Designing a minibinder against an actinomycete NAD(P)H-binding protein

An exposed strand edge offers backbone hydrogen bonds, a neighbouring helix presents oily side chains, and arginines add positive charge around both. A binder faces all three kinds of chemistry at this site on the target, an NAD(P)H-binding protein from Actinomycetes.

The target sequence: MRVFLAGATGAIGRRLVPLLTANGHEVIGTTRSPDKGESLRRLGAEPVVMDGLDRGAVLQAVTGAEPDIVIQQQTALSGKLNMRRFDQSFAVTNELRIRGTQYLLEAAIAAGASRLLAQSYTGRPMVWF

The 63-residue starting binder: MKVTDILVLRVKRDGGAIDVEIKTKNQEFDFIFDDKKELYEHKDLLYDNFGIEYDEVIEIFDN

The two are predicted to dock like this:
């Protein structure tokens, strides 16, 4: 199936890509960073650069991908925290968790995707495949 | 863009996590929240898109 994986370069996303491709799925993986495209291709995903807080961009990326499944794994945390900017780092991650999920949900409905999976980091992604 | 015609609303507990599963005729939506705080942070998403209230989910989850 065609899987749209938002946040494919994050902690869970980069683990999900090879599992999805090993099970015969086509993966379209997003990142906010134009320079991470090659790393996504190495994992087996087709890269899309997308700002998950840009509602129009999310709608266009998801509908253009024509996915069967949409998965939300977006985060702004890279594992490096500046303690003086701790609140700012979590604010962007919260926006991606809340607003980003809303935009993906709207896009999945509009694209007619069969399934949306939206989860926090819990370490249970294997059950959903 | 509201989703109508919900056929299944399932709320499951797995440890502290809250699994909200919503099925319609043609689509399935699976949300896993770490705790009640995260569920509350998404209450508007659930209400605006599915007509599901926070208190409704919590009542199922707690019972």
């Amino acid at each position: 199936m065609r899987v749209f994986l938002a946040g494919a370069t994050g902690a869970i996303g980069r683990r999900l890509v090879p599992l999805l491709t090993a099970n015969g799925h086509e993966v379209i993986g997003t990142t906010r960073s134009p320079d991470k495209g090659e790393s996504l291709r190495r994992l087996g995903a087709e890269p899309v650069v997308m700002d998950g807080l840009d509602r129009g961009a999310v709608l266009q990326a998801v509908t253009g991908a024509e996915p069967d499944i949409v998965i939300q794994q977006q985060t702004a945390l890279s594992g490096k925290l500046n303690m003086r900017r701790f609140d700012q780092s979590f604010a962007v991650t919260n926006e991606l968790r809340i607003r980003g999920t809303q935009y993906l949900l709207e896009a999945a409905i509009a694209a007619g995707a069969s399934r949306l999976l939206a989860q926090s980091y819990t370490g249970r992604p294997m059950v959903w495949f | 863009m509201k989703v109508t015609d919900i056929l299944v609303l399932r709320v499951k507990r797995d440890g502290g996590a809250i699994d909200v599963e919503i099925k319609t005729k043609n689509q399935e939506f699976d949300f896993i929240f770490d705790d009640k705080k995260e569920l509350y942070e998404h209450k508007d998403l659930l209400y605006d898109n599915f007509g599901i209230e926070y208190d409704e989910v919590i009542e199922i989850f707690d019972n």

The binder's third strand pairs with target residues 114 to 120, while its first helix lies against the target helix spanning Arg97 to Ile109. Mutations are always in the binder, and residues numbered above 63 belong to the target. Each mutant starts from the working design, the best so far. All structures and binding changes are computed predictions, unconfirmed by measurement.

Q: What happens on changing isoleucine 32 to threonine, in the pairing strand?

A: Predicted binding is about the same, so Ile32 stays. The smaller, more polar threonine keeps the backbone bond to target Ala118 and contact with Gln119. It gives up the bond to Ser120 and contact with Trp128, apparently at little cost.

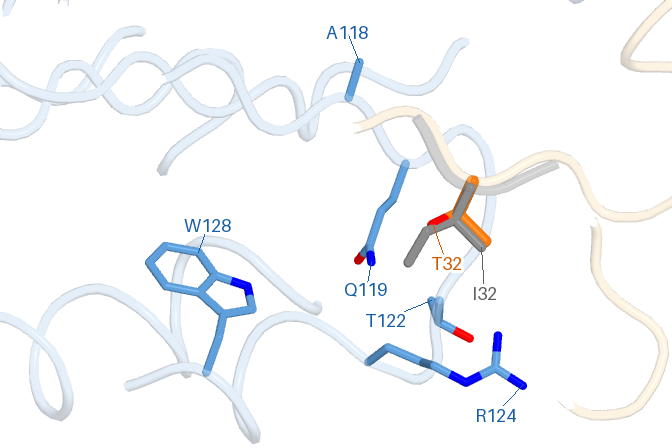
Isoleucine 32 to threonine near target Ala118, Gln119 and Trp128, with the old side chain gray, the new orange and the target's residues blue. In every panel, a dashed line is a polar contact in that particular model; the discussion ignores those that don't recur across predictions.

Q: What about glutamate 38 to aspartate, in the first helix?

A: The modelled interface improves, and Asp38 enters the working design. Both acids form a salt bridge with target Arg97 and a hydrogen bond with Ser120, so their own contacts do not explain the gain. Binder His42 now rests against Arg97, which may contribute.

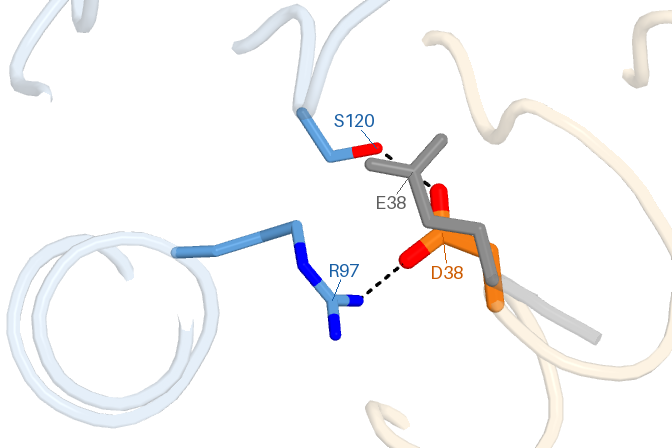
Glutamate 38 to aspartate beside target Arg97 and Ser120.

Q: How does the opposite swap fare in the pairing strand, aspartate 30 to glutamate?

A: Predicted binding is stronger, and Glu30 is kept. Backbone bonds to target Leu116 and Ala118 persist, although this model loses the residue's salt bridge to Arg115 and some neighbouring packing. Binder Phe31 gains contact with target Thr101, so the strand may settle differently.

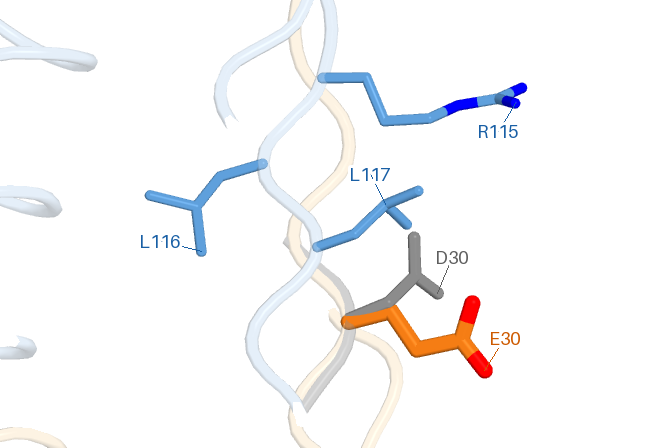
Aspartate 30 to glutamate beside target Arg115, Leu116 and Leu117.

Q: What if one mutant combines phenylalanine 29 to glutamine, glutamate 30 to methionine, aspartate 38 to glutamate and histidine 42 to leucine?

A: Predicted binding is far weaker, with no reliable placement of the binder, and nothing is kept. In the working design, Phe29 covers target Leu105 and Ile109, and His42 bonds to the Arg97 backbone. Glutamine suits an oily patch poorly and leucine's side chain cannot hydrogen bond, but the blame cannot be divided.

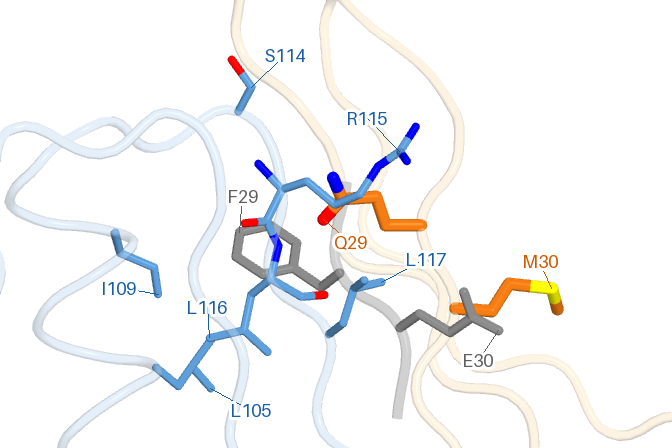
Glutamate 30 to methionine and phenylalanine 29 to glutamine, overlaid on the earlier pose near target Leu105, Ile109 and Arg115.

Q: What comes of glutamate 28 to phenylalanine, phenylalanine 31 to leucine, aspartate 38 to glutamate and asparagine 49 to leucine?

A: The modelled interface deteriorates sharply, leaving the binder's position uncertain, and the mutant is dropped. It removes the acid paired with target Arg115, the ring lying against Leu105 and Leu116, and the amide bonded to Gln102. Any of these losses, or the return to Glu38, could matter.

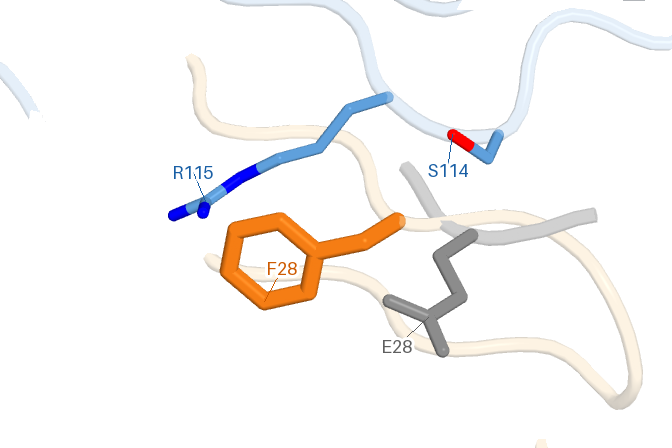
Glutamate 28 to phenylalanine near target Ser114 and Arg115.

Q: And glutamine 27 to asparagine, histidine 42 to asparagine, asparagine 49 to arginine and isoleucine 58 to leucine?

A: Predicted binding is much weaker, so the working design stands. No trustworthy complex emerges to show why. Binder Gln27, His42 and Asn49 hydrogen bond to target Ala113, Arg97 and Gln102 respectively, making their replacement more suspect than that of Ile58, which lies off the interface.

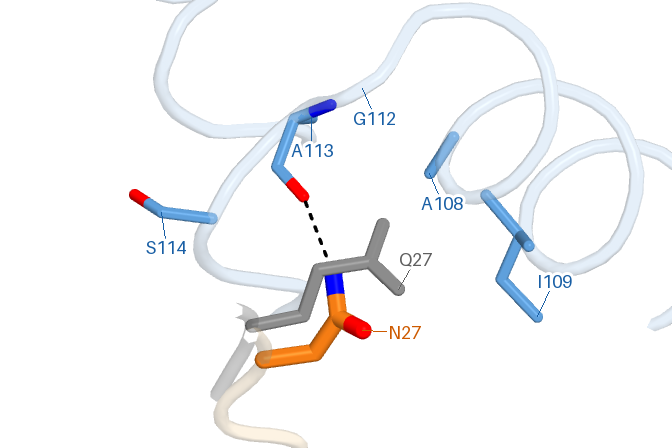
Glutamine 27 to asparagine near target Ala108, Ile109 and Ala113.

Q: What do two loop mutations do, methionine 1 to glutamine and glutamine 27 to methionine?

A: The modelled interface improves, and both carry forward. Met27 trades a hydrogen bond to the target Ala113 backbone for packing against Ala108, Ile109 and residues 113 to 115, while binder Glu28 loses its salt bridge to Arg115. A flexible, oily side chain plausibly suits this corner. Position 1 makes no lasting contact, though its effect is not tested separately.

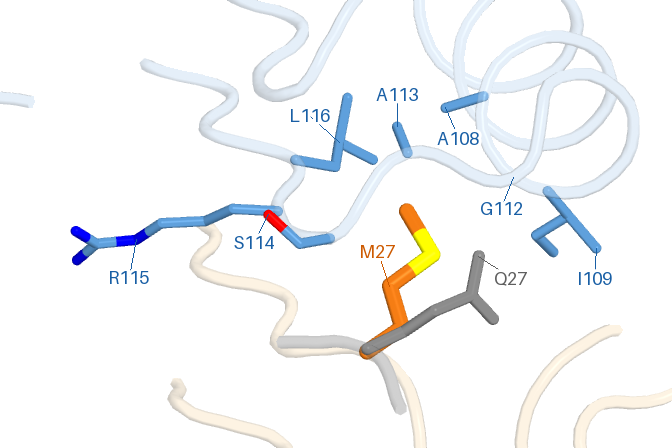
Glutamine 27 to methionine among target Ala108, Ile109, Ala113, Ser114 and Arg115.

Q: What follows from aspartate 14 to methionine, in the first strand?

A: Predicted binding hardly moves, and Asp14 remains. Aspartate only grazes target Arg124, whereas Met14 hydrogen bonds to it through its backbone, with no evident benefit.

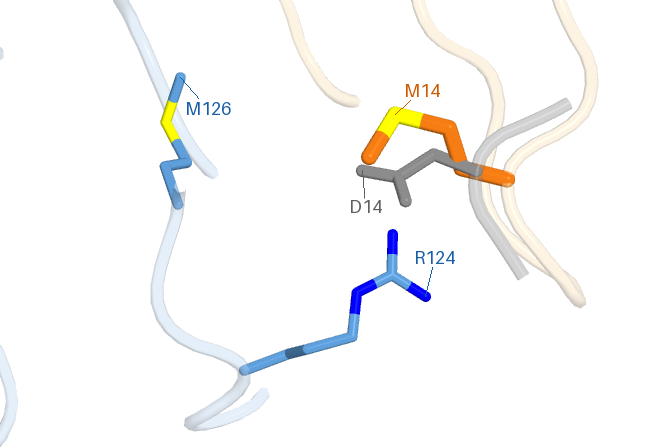
Aspartate 14 to methionine near target Arg124 and Met126.

Q: How about glutamate 28 to histidine, isoleucine 32 to threonine, aspartate 34 to isoleucine and leucine 45 to glutamine?

A: The modelled interface deteriorates, and none is adopted. Strand pairing survives, and Thr32 and Ile34 reach target Tyr121. However, Leu45's packing against target Thr101, Gln102 and Leu105 gives way to hydrogen bonds with Ile98 and Gln102, and binder Phe31 leaves Thr101. Lost nonpolar cover on the helix is one possible cause.

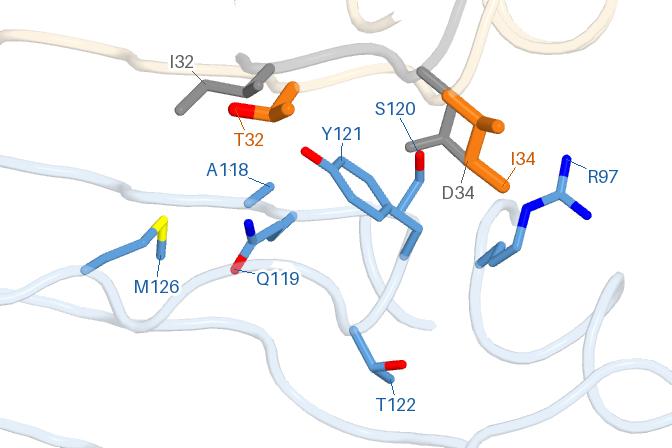
Isoleucine 32 to threonine and aspartate 34 to isoleucine near target Gln119, Ser120 and Tyr121.

Q: What results from alanine 17 to leucine, glutamate 28 to tyrosine, phenylalanine 33 to glutamine and aspartate 34 to tyrosine?

A: Predicted binding is far weaker, with no dependable bound arrangement, and the mutant is set aside. The old contacts explain little: Ala17 is off the interface, Glu28 pairs through its backbone, and Phe33 and Asp34 merely brush the target. The binder's own fold might be disturbed.

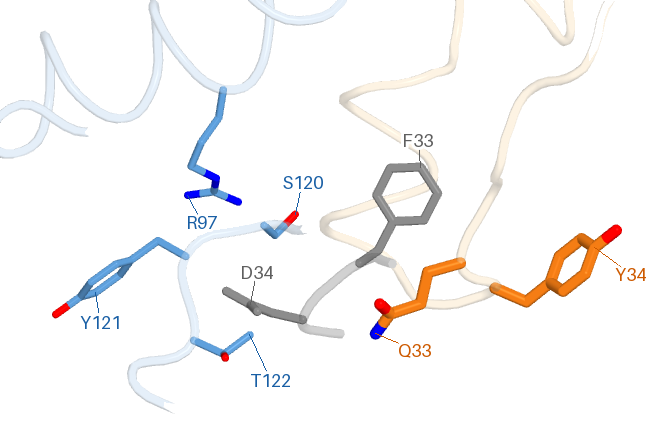
Aspartate 34 to tyrosine and phenylalanine 33 to glutamine, overlaid on the earlier pose near target Arg97, Ser120 and Tyr121.

Q: What does asparagine 49 to aspartate do in the first helix?

A: It weakens predicted binding and is not kept. Contact with target Leu105 remains, but the hydrogen bond to Gln102 disappears. Aspartate lacks the amide's hydrogen bond donor and puts a charge beside an oily residue, either of which could be costly.

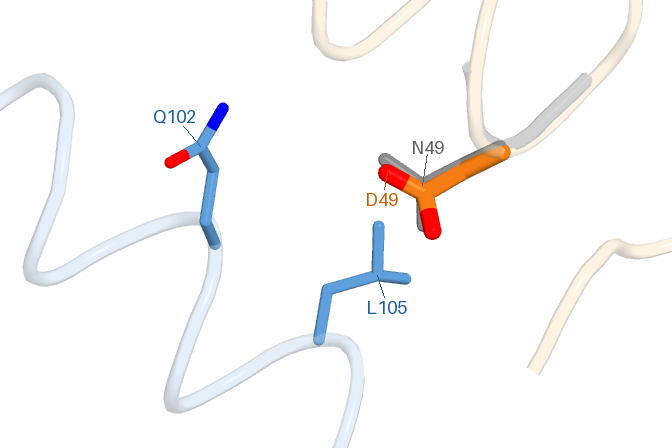
Asparagine 49 to aspartate beside target Gln102 and Leu105.

Q: What happens with aspartate 38 to tryptophan?

A: The modelled interface is about as good as before, and Asp38 stays. The ring lies against target Asn94 and Arg97, replacing the polar links to Arg97 and Ser120. Binder Glu41 also loses its salt bridge, while Glu28 regains one with target Arg115. The gains may offset the losses.

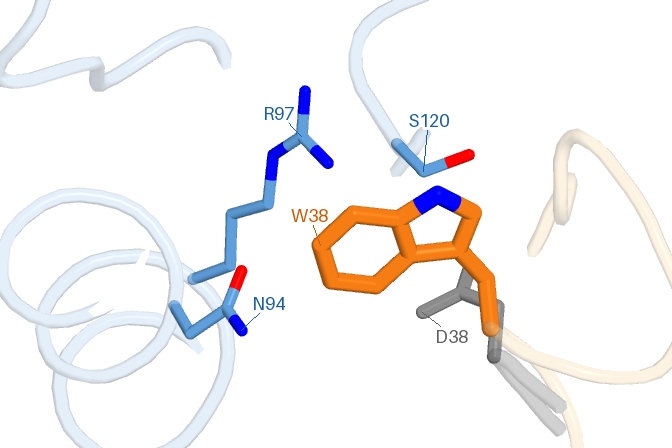
Aspartate 38 to tryptophan near target Asn94, Arg97 and Ser120.

Q: And one helical turn along, glutamate 41 to leucine?

A: Predicted binding holds level, leaving Glu41 in place. Leucine gives up the salt bridge to target Arg97 and only skims Asn94 and Ile98. That bridge seems dispensable, perhaps because binder Asp38 also pairs with the arginine.

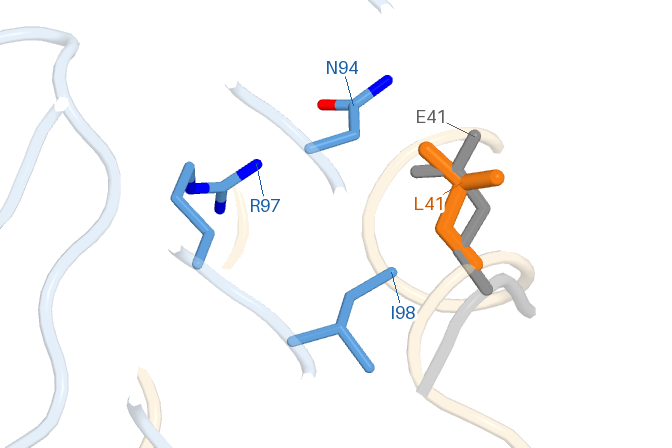
Glutamate 41 to leucine near target Asn94, Arg97 and Ile98.

Q: How does isoleucine 32 to glutamine fare alongside histidine 42 to tryptophan?

A: Predicted binding is weaker, and both are discarded. Gln32 keeps the strand pairing and adds a hydrogen bond to target Gln119. Trp42 contacts target Arg97, Thr101 and Ala118 but lacks histidine's bond to the Arg97 backbone. Binder Phe31 and Leu45 lose some helix contact, suggesting that the larger ring crowds them, though neither mutation is tested alone.

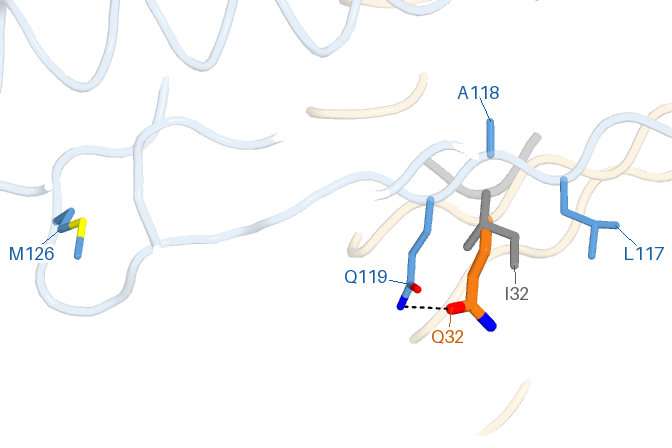
Isoleucine 32 to glutamine near target Leu117, Ala118 and Gln119.

Q: What comes of alanine 17 to isoleucine, lysine 37 to arginine, leucine 45 to methionine and asparagine 49 to tyrosine?

A: The modelled interface improves, and all four join the working design. Tyr49 exchanges a hydrogen bond for packing across target Gln102, Leu105, Glu106 and Ile109, while Met45 keeps leucine's contacts. Arg37 lies against target Arg124 despite their like charges, binder Asp35 forms a salt bridge with that arginine, and Asp34 bonds to target Thr122. Ile17 stays off the interface. Broader helix coverage may help, but the credit belongs to the group.

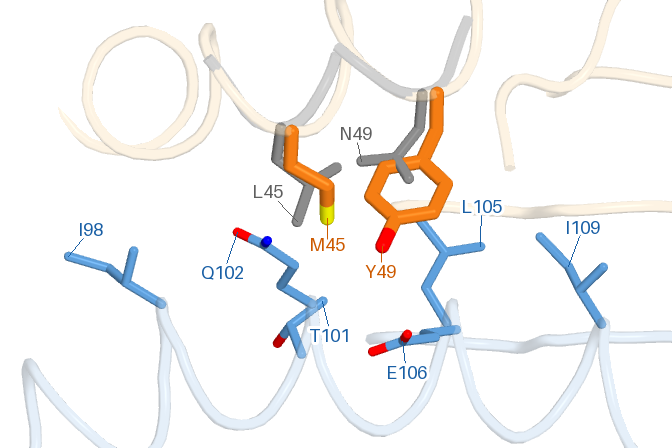
Leucine 45 to methionine and asparagine 49 to tyrosine along target Thr101, Gln102, Leu105, Glu106 and Ile109.

Q: What is the effect of glutamate 41 to aspartate?

A: Predicted binding is essentially unchanged, so Glu41 is retained. The shorter acid still pairs with target Arg97 and touches Ile98.

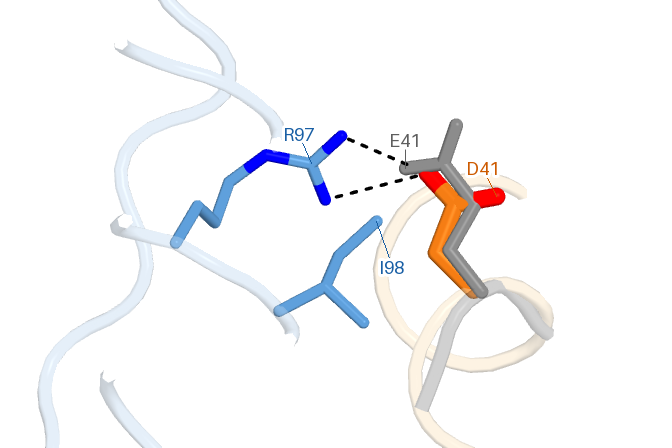
Glutamate 41 to aspartate beside target Arg97 and Ile98.

Q: What about isoleucine 18 to valine with isoleucine 60 to lysine?

A: The modelled interface holds steady, and neither is carried forward. These positions, in the binder's second strand and second helix, have no persistent contact with the target before or after.

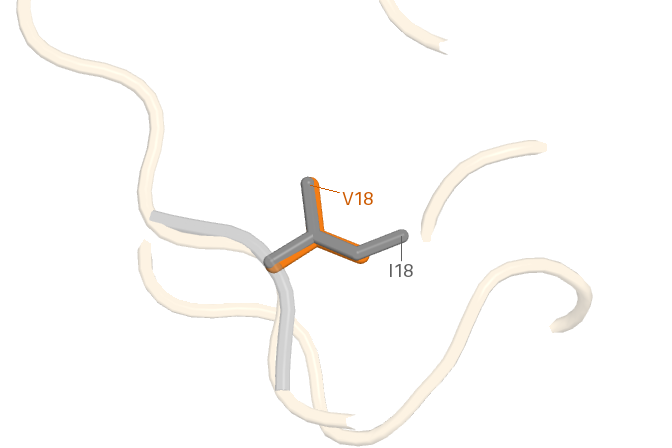
Isoleucine 18 to valine, with no target residue near enough to draw.

The best design overall is the working design that acquires Ile17, Arg37, Met45 and Tyr49 on top of Gln1, Met27, Glu30 and Asp38. Its predicted binding is far stronger than the starting binder's, and its confidently modelled interface includes a salt bridge from Glu30 to target Arg115.

Its sequence: QKVTDILVLRVKRDGGIIDVEIKTKNMEFEFIFDDKRDLYEHKDMLYDYFGIEYDEVIEIFDN

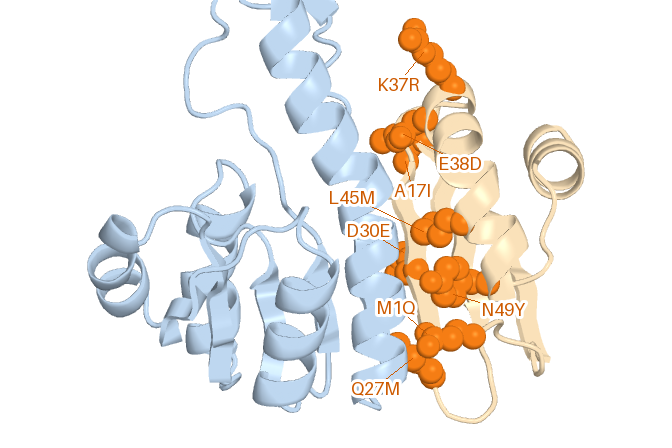
The final complex, with the target pale blue, the binder pale orange and side chains that differ from the start as orange spheres.

For this target, the predictions favor a binder strand whose backbone at positions 28, 30 and 32 pairs with target Ser114 to Ser120. Beside it, they favor nonpolar cover for target Thr101, Leu105, Ile109 and Leu116: phenylalanines at 29, 31 and 50, methionine at 27, leucine or methionine at 45, and tyrosine at 49. These choices rest on modelled contacts and grouped mutations. Single mutations favor glutamate over aspartate at 30 and the reverse at 38, where tryptophan does about as well as aspartate. Positions 14, 32 and 41 tolerate the single changes tried.

The predictions disfavor aspartate at 49. Less certainly, they argue against polar side chains at 29 and 45, removing the rings at 31 and 33, and replacing His42, whose hydrogen bond to the target backbone appears worth preserving.